# Fitting a helical minibinder to an EF-Tu-like domain

The binder covers a patch of β-strands and flanking loops on its target, a translation elongation factor EFTu-like domain-containing protein. The middle of the patch is largely nonpolar, with charged and polar groups around the rim.

Target sequence: MEVEVGVVEHYFGKIQVAAIRILNGTLKVGEKIRIKGATTDFTQGITSMQIEHNSVEEAKEGDVIGVKVIDRVREGDRVYKVIEE

Starting binder, 88 residues: MSLEEAVKKFRELVDNLEKQGSREDIIRNADLYLSRIRAELGNPPLSFAHAYFQKNAHKISLKRMKEQLLDILEYAEEKAEKKKEAEQ

Predicted complex (target, then binder):
Amino acid sequence: MEVEVGVVEHYFGKIQVAAIRILNGTLKVGEKIRIKGATTDFTQGITSMQIEHNSVEEAKEGDVIGVKVIDRVREGDRVYKVIEE
Amino acid sequence: MSLEEAVKKFRELVDNLEKQGSREDIIRNADLYLSRIRAELGNPPLSFAHAYFQKNAHKISLKRMKEQLLDILEYAEEKAEKKKEAEQ
């Protein structure tokens, strides 16, 4: 089951960090996300998150987080929390 | 130092990175300019990009460092220009 939680706002390709705005719900370190767009579709765990200059364990609606990603993403790609049942 | 001056100095640093005196000087100046730009823009993506750079800057080649700083610089330039337009 997948719940849309956010959107990619920017990708720093040389440091492989995606800026993700949380639009719905929450995300926590240890959860899985799926990132989907026209040229993007992959799933990964979240090993760390940053808000501003700080590592955080949880992000909420309205936050913009930095997440290291395993593959290229693009602005506008949608981010889903993967909920295992 | 103004936002415009900090961005220009950051560009100059990155464009001439190979000509700088030491890795430590590059990192110190990049941190200075990025801290000023962040203070003026209040931009969360720039803040965590800066943090990721700081964690790894001593561990990567100068070539890799230039690539990463250029990536961050281009983002900062875009946001500084958007801020200037918004003030008009």

The binder's third helix lies across the strands, setting Pro45, Phe48 and Tyr52 on a floor that includes target Phe12, Val17, Ala19 and Val64 through Gly66. Its fourth helix meets target His10, Phe12 and the loop from Gly13 to Ile15. Side chains from helices 2 and 3 surround target His53 in another loop.

All structures here, and all gains, losses and ties in binding, are computed rather than measured. Each variant carries mutations in the binder and is compared with the running best, initially the starting design.

## The strand face and its borders

With P45Y and D71E, the predicted association with the target deteriorates sharply. Binder Pro45 originally rests on target Phe12, Ala19 and Val64, while binder Asp71 hydrogen-bonds to the backbone of target Gly13 and Lys14. The variant sits differently: its Tyr45 lies against target Gln50, and its Glu71 finds no lasting partner. Neither mutation is kept.

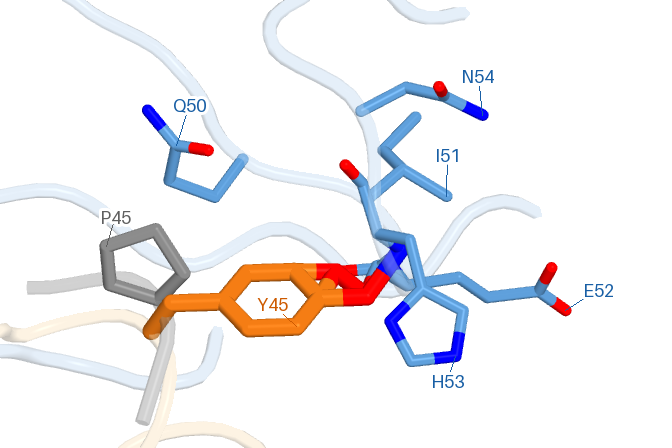
P45Y near target Gln50, Glu52 and His53, with the old binder laid onto the new pose, the old side chain gray, the new one orange and target residues blue. In every panel, a dashed line is a polar contact in that particular model; the description keeps to bonds found in a majority of the models.

Benchmarked against the running best, the K19E, P45Y and D71E variant ranks far lower for predicted binding. Binder Lys19, in helix 1, has no steady contact with the target, and reversing its charge does not rescue the other two mutations. The complex cannot be modelled reliably.

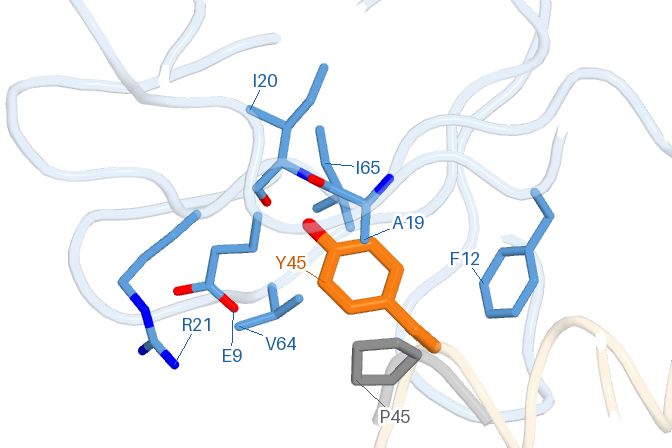
P45Y, overlaid on the earlier pose, near target Glu9, Phe12, Ala19 and Val64.

With F48Y and Y75T, modelled binding weakens greatly. Binder Phe48 normally covers target Val17, Ala19, Gln50 and Val64 through Gly66, and binder Tyr75 leans on target His10 and Phe12. An added hydroxyl may be costly to bury, and threonine offers much less surface than a ring, but no dependable structure emerges to test either idea.

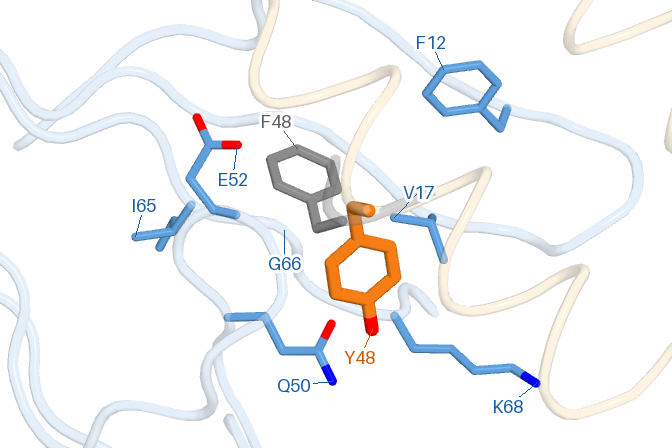
F48Y among target Val17, Gln50, Ile65 and Gly66.

With P44E and P45E, the association is expected to deteriorate severely. At the start of helix 3, binder Pro44 touches target Glu52 and Val64, and binder Pro45 sits on the nonpolar floor. The variant's placement is uncertain. Glutamates would replace rigid rings with negative charges beside an acidic residue and hydrophobic surface, plausibly a poor match.

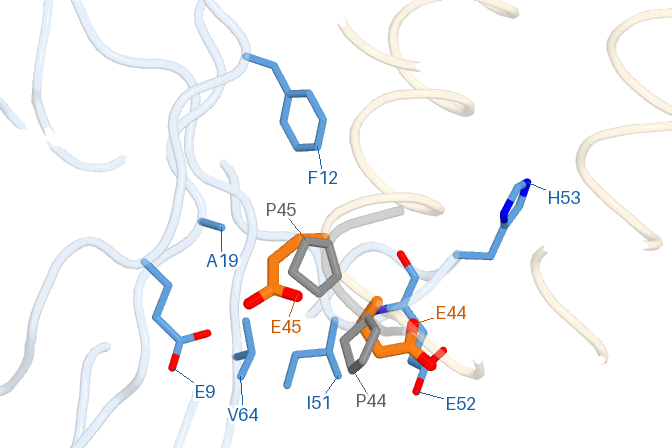
P44E and P45E, overlaid on the earlier pose, near target Phe12, Glu52 and Val64.

The P44H, A49F and Y75S variant ranks far below the running best for computed binding. Binder Ala49 fits against target Phe12, where phenylalanine may crowd the interface. The binder also gives up the proline beside target Val64 and the ring beside target His10. Without a trustworthy pose, the new contacts are unknown.

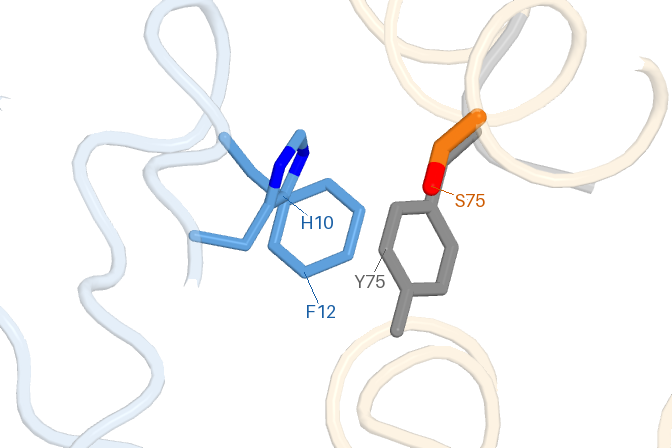
Y75S, overlaid on the earlier pose, beside target His10 and Phe12.

With A51L, Y52L and Y75N, predicted binding falls steeply. Binder Ala51 originally meets target His53, and binder Tyr52 lies on target Val17 and Gln50. Losing both tyrosines while enlarging the alanine could spoil the fit along both helices, although the variant settles into no clear arrangement.

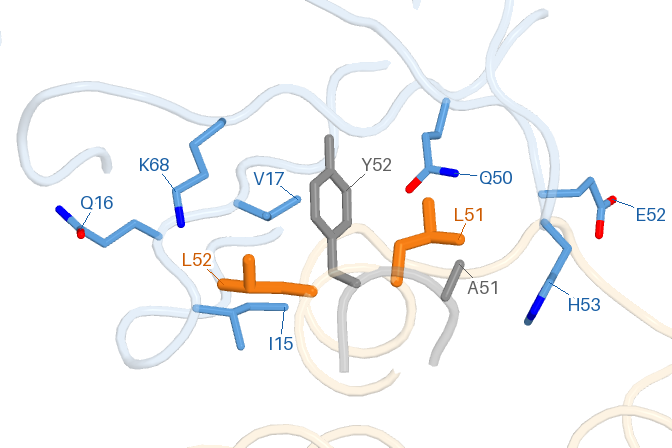
A51L and Y52L, overlaid on the earlier pose, near target Val17, Gln50 and His53.

With P45T and D71R, the modelled association deteriorates badly. Threonine brings a hydroxyl to the nonpolar floor. Arginine cannot accept hydrogen bonds from backbone amides as aspartate can, and it would put positive charge near target Lys14. These explanations are tentative, since the binder cannot be placed with confidence.

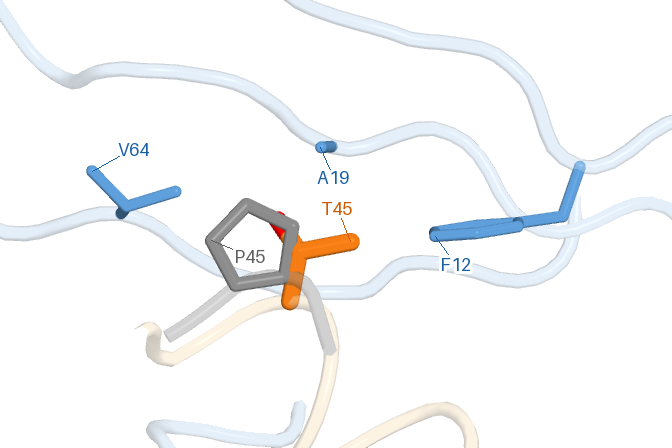
P45T, overlaid on the earlier pose, against target Phe12, Ala19 and Val64.

Compared with the running best, the R38L, P45Y and F48M variant ranks much lower for predicted binding. Leucine cannot reproduce the hydrogen bond from binder Arg38 to target His53, and the other mutations reshape the surface facing target Ala19 and Val64. No reliable pose results, and the loss cannot be assigned to any one mutation.

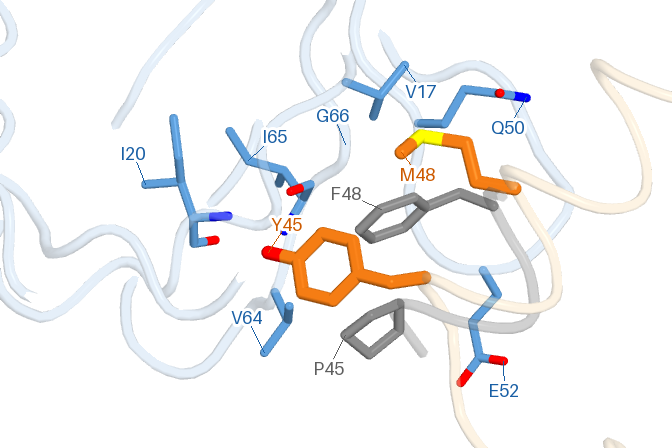
F48M and P45Y, overlaid on the earlier pose, near target Val17, Val64 and Gly66.

With P45A, A49Q and Q68S, computed binding weakens drastically. The first two mutations reduce nonpolar surface and add a polar amide near target Phe12. Binder Gln68 originally touches target Lys14 and Ile15 and hydrogen-bonds to that lysine's backbone. Serine may be too short for this, though the variant's geometry is unresolved.

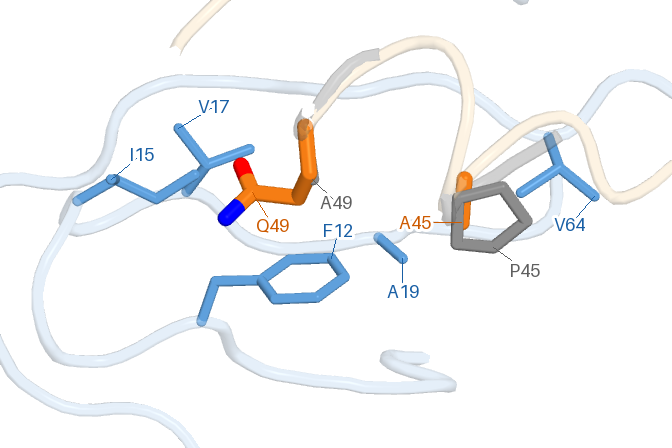
P45A and A49Q, overlaid on the earlier pose, near target Phe12, Val17 and Ala19.

With F48M, Y52N and Y75F, the association is predicted to deteriorate greatly. Binder Met48 keeps target Gln50 and Val64 through Gly66, but loses Val17, Ala19 and the backbone hydrogen bond with target Glu52. Binder Asn52 bonds to target Gln50 and touches Ile15, also leaving Val17. Binder Phe75 retains the tyrosine's contacts, while binder Gln68 loses its bond to target Lys14. Poorer coverage of the floor may contribute, and the starting design remains the running best.

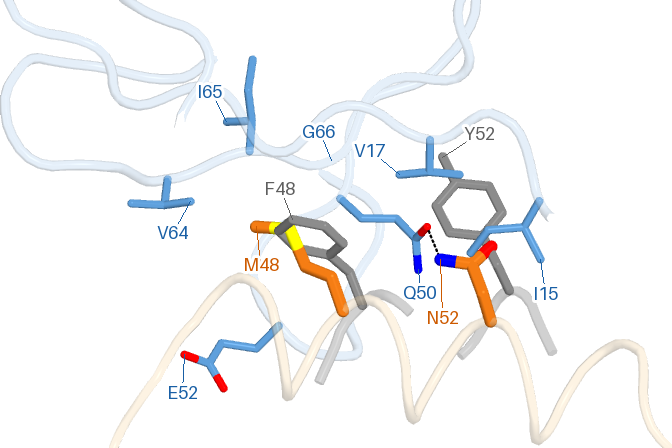
F48M and Y52N among target Ile15, Val17, Gln50 and Val64.

## The flanking loops and the aromatic edge

The R38A, H50F and Q54M variant ranks about equally with the running best for predicted binding. Binder Arg38 and Gln54 originally hydrogen-bond to target His53, and binder His50 rests against it. None of their replacements keeps a steady contact. Meanwhile, binder Tyr52 gains a bond to the backbone of target Gly66. Either the histidine contacts contribute little or gains elsewhere offset them. The mutations are not carried forward.

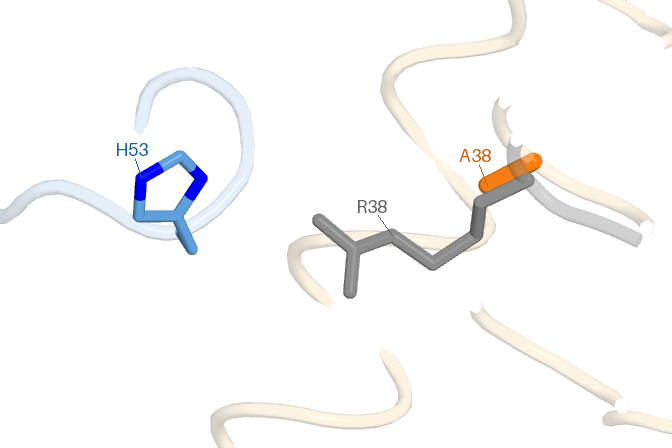
R38A beside target His53.

With A49S, Y52A and E67L, modelled binding weakens severely. Serine adds polarity beside target Phe12, alanine removes the ring covering target Val17 and Gln50, and leucine removes a negative charge next to target Lys14. Any of these could matter, but the modelled complex is too uncertain to say.

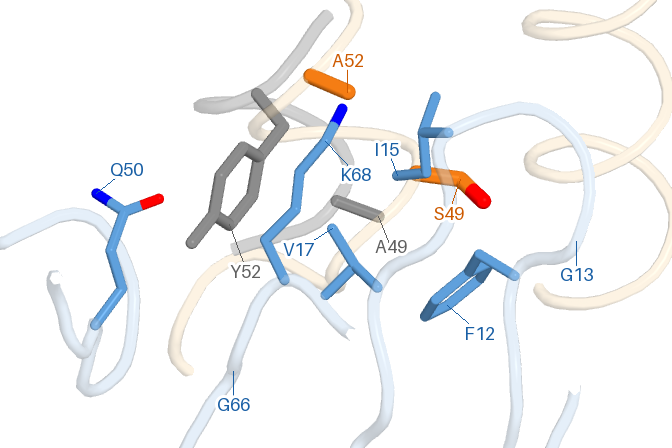
Y52A and A49S, overlaid on the earlier pose, near target Phe12, Val17 and Gln50.

With Q68I and Y75L, the computed association deteriorates sharply. Binder Ile68 still touches target Ile15 but loses Lys14, whose backbone its nonpolar side chain cannot hydrogen-bond. Binder Leu75 stays against target His10 and Phe12. Across the interface, binder Ser47 and Phe48 lose backbone bonds to target His53 and Glu52, respectively. Nonpolar contact apparently does not make up for what is lost.

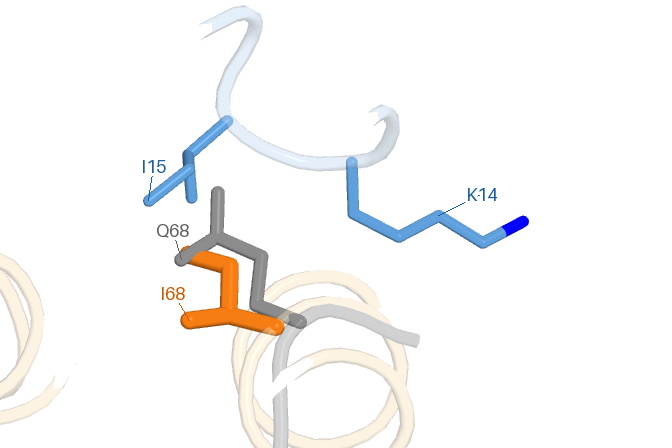
Q68I beside target Lys14 and Ile15.

Set against the running best, the R38W and Y75W variant ranks far lower for expected binding. Binder Trp38 touches target His53 without arginine's hydrogen bond, and binder Trp75 still meets target His10 and Phe12. Hydrogen bonds from binder Phe48 to target Glu52 and from binder Gln54 to target His53 disappear, suggesting that the bulkier rings disturb the seating of helix 3.

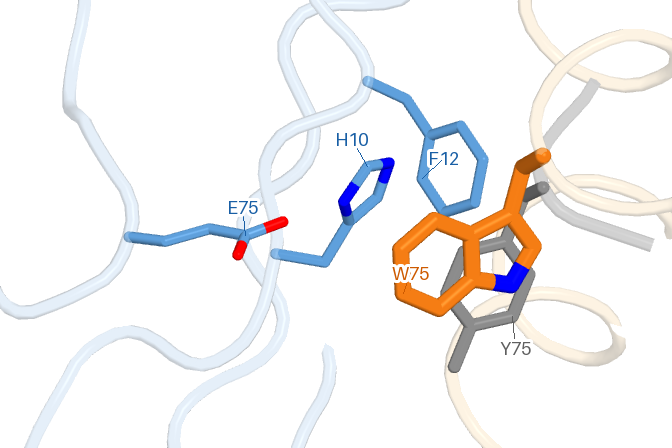
Y75W near the target's His10, Phe12 and Glu75.

## Helix 3 and its neighbors

With P45Y, F48I and D71E, predicted binding improves greatly, and this variant becomes the running best. Binder Tyr45 keeps the proline's partners, reaches target His10 and hydrogen-bonds to target Glu9. Binder Ile48 covers a smaller area than phenylalanine, at target Glu52, Ile65 and Gly66. Binder Glu71, longer than aspartate, bonds to the backbone of target Ile15 as well as Gly13 and Lys14. Binder Tyr52 also gains bonds to target Ser48 and Gly66, although binder Arg38 and Ser47 lose theirs to target His53.

The very first variant differs from this one only in retaining Phe48, so F48I is decisive in this background. Perhaps the smaller isoleucine lets Tyr45 settle on the floor without displacing the helix. Whether it would help alone is untested.

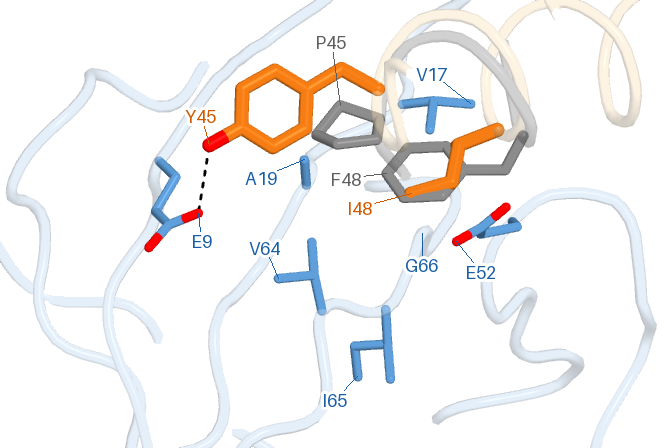
F48I and P45Y near target Glu9, Ala19, Val64 and Gly66.

With I48A, A51D and Y75H, the modelled association deteriorates steeply from the new running best. Binder Ala48 only grazes target Val17 and Gly66, probably leaving the center underfilled. Binder Asp51 gains a hydrogen bond to the backbone of target His53, and binder His75 gains one to target His10, but binder His50 and Gln54 lose contacts with target His53. The new bonds apparently fail to compensate, and the variant is discarded.

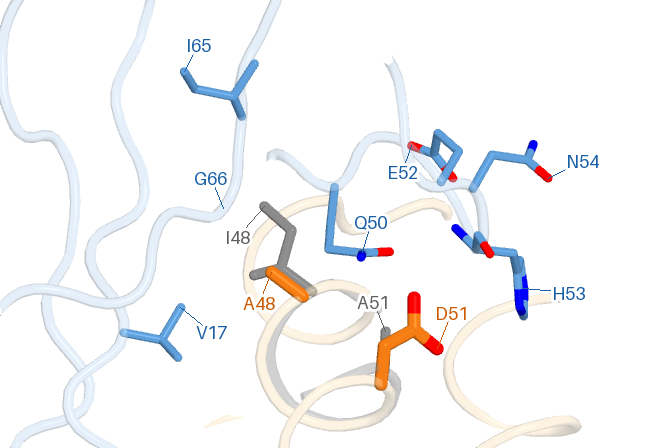
I48A and A51D near target Val17, His53 and Gly66.

Benchmarked against the running best, the R23K and A39E variant ranks far lower for predicted binding. Binder Arg23 and Ala39 lie in helix 2, with no lasting contact to the target, and the variant has no dependable pose. The contacts do not explain this result.

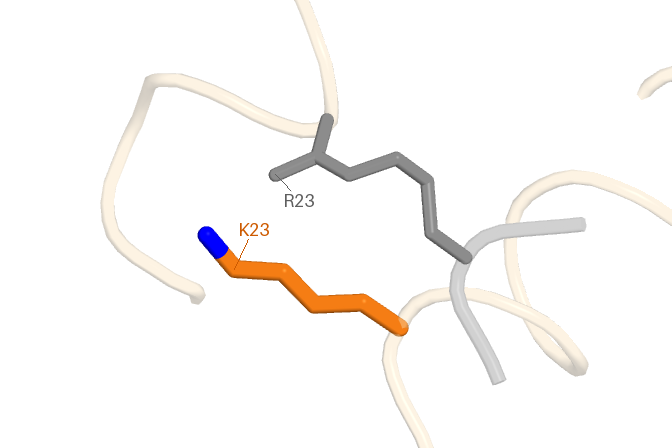
R23K, with no target residue close enough to be drawn.

With A51G and Q54E, computed binding improves, and both mutations are kept. Binder Gly51 only brushes target Gln50 and His53, where alanine made fuller contact. Binder Glu54 preserves the hydrogen bond to target His53, now through a carboxylate. New hydrogen bonds join binder Ser47 to target Glu52, the backbone of binder Ile48 to target Gln50, and binder Tyr52 to the backbone of target Ser48. Removing the methyl group may let the helix settle closer, and the acid may suit the histidine, but neither effect is isolated.

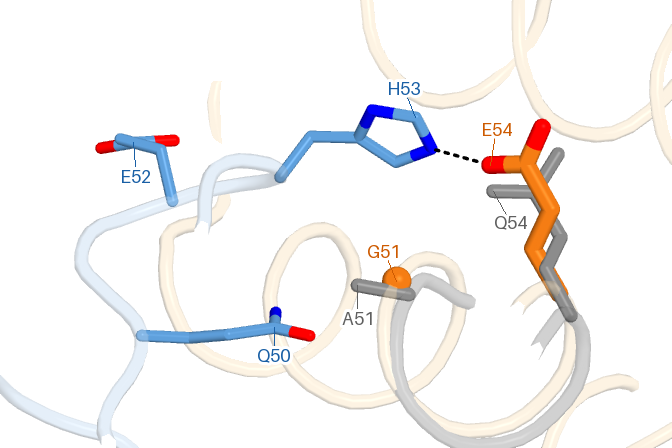
A51G and Q54E beside target Gln50, Glu52 and His53.

## The interface as a whole

The best design overall carries P45Y, F48I, A51G, Q54E and D71E. Its interface is confidently modelled, and its predicted binding is far better than that of the starting design.

Final binder: MSLEEAVKKFRELVDNLEKQGSREDIIRNADLYLSRIRAELGNPYLSIAHGYFEKNAHKISLKRMKEQLLEILEYAEEKAEKKKEAEQ

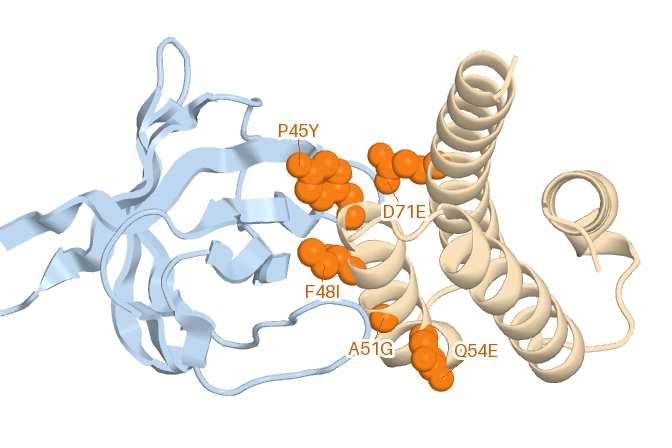
The final complex, with the target pale blue, the binder pale orange and side chains that differ from the start as orange spheres.

The predictions favor a binder whose third helix covers the nonpolar strand face and hydrogen-bonds around its rim. Binder Tyr45 spans the floor to target Glu9, provided that position 48 is isoleucine rather than phenylalanine. Binder Tyr52 covers target Val17 while bonding to target Ser48 and Gly66. Small residues are favored between these anchors, with alanine at binder position 49 and glycine at 51, the latter together with Glu54 facing target His53.

On helix 4, the favored arrangement has binder Gln68 and Glu71 bonding to the backbone of the target's Gly13 to Ile15 loop, Glu67 beside target Lys14, and Tyr75 against target His10 and Phe12. Every variant that replaces binder Tyr52 or Tyr75 is predicted to bind far worse, though always alongside other mutations. The side chains at binder positions 38, 50 and 54 appear more negotiable.

The predictions argue against paired acids at binder positions 44 and 45, against Tyr45 combined with Phe48, and against combinations that shrink position 48 to alanine or remove the hydrogen-bond acceptors at 68 or 71. Above all, they favor choosing neighboring side chains together, because the same tyrosine and glutamate accompany either a large predicted loss or a large predicted gain, depending on the residue at binder position 48.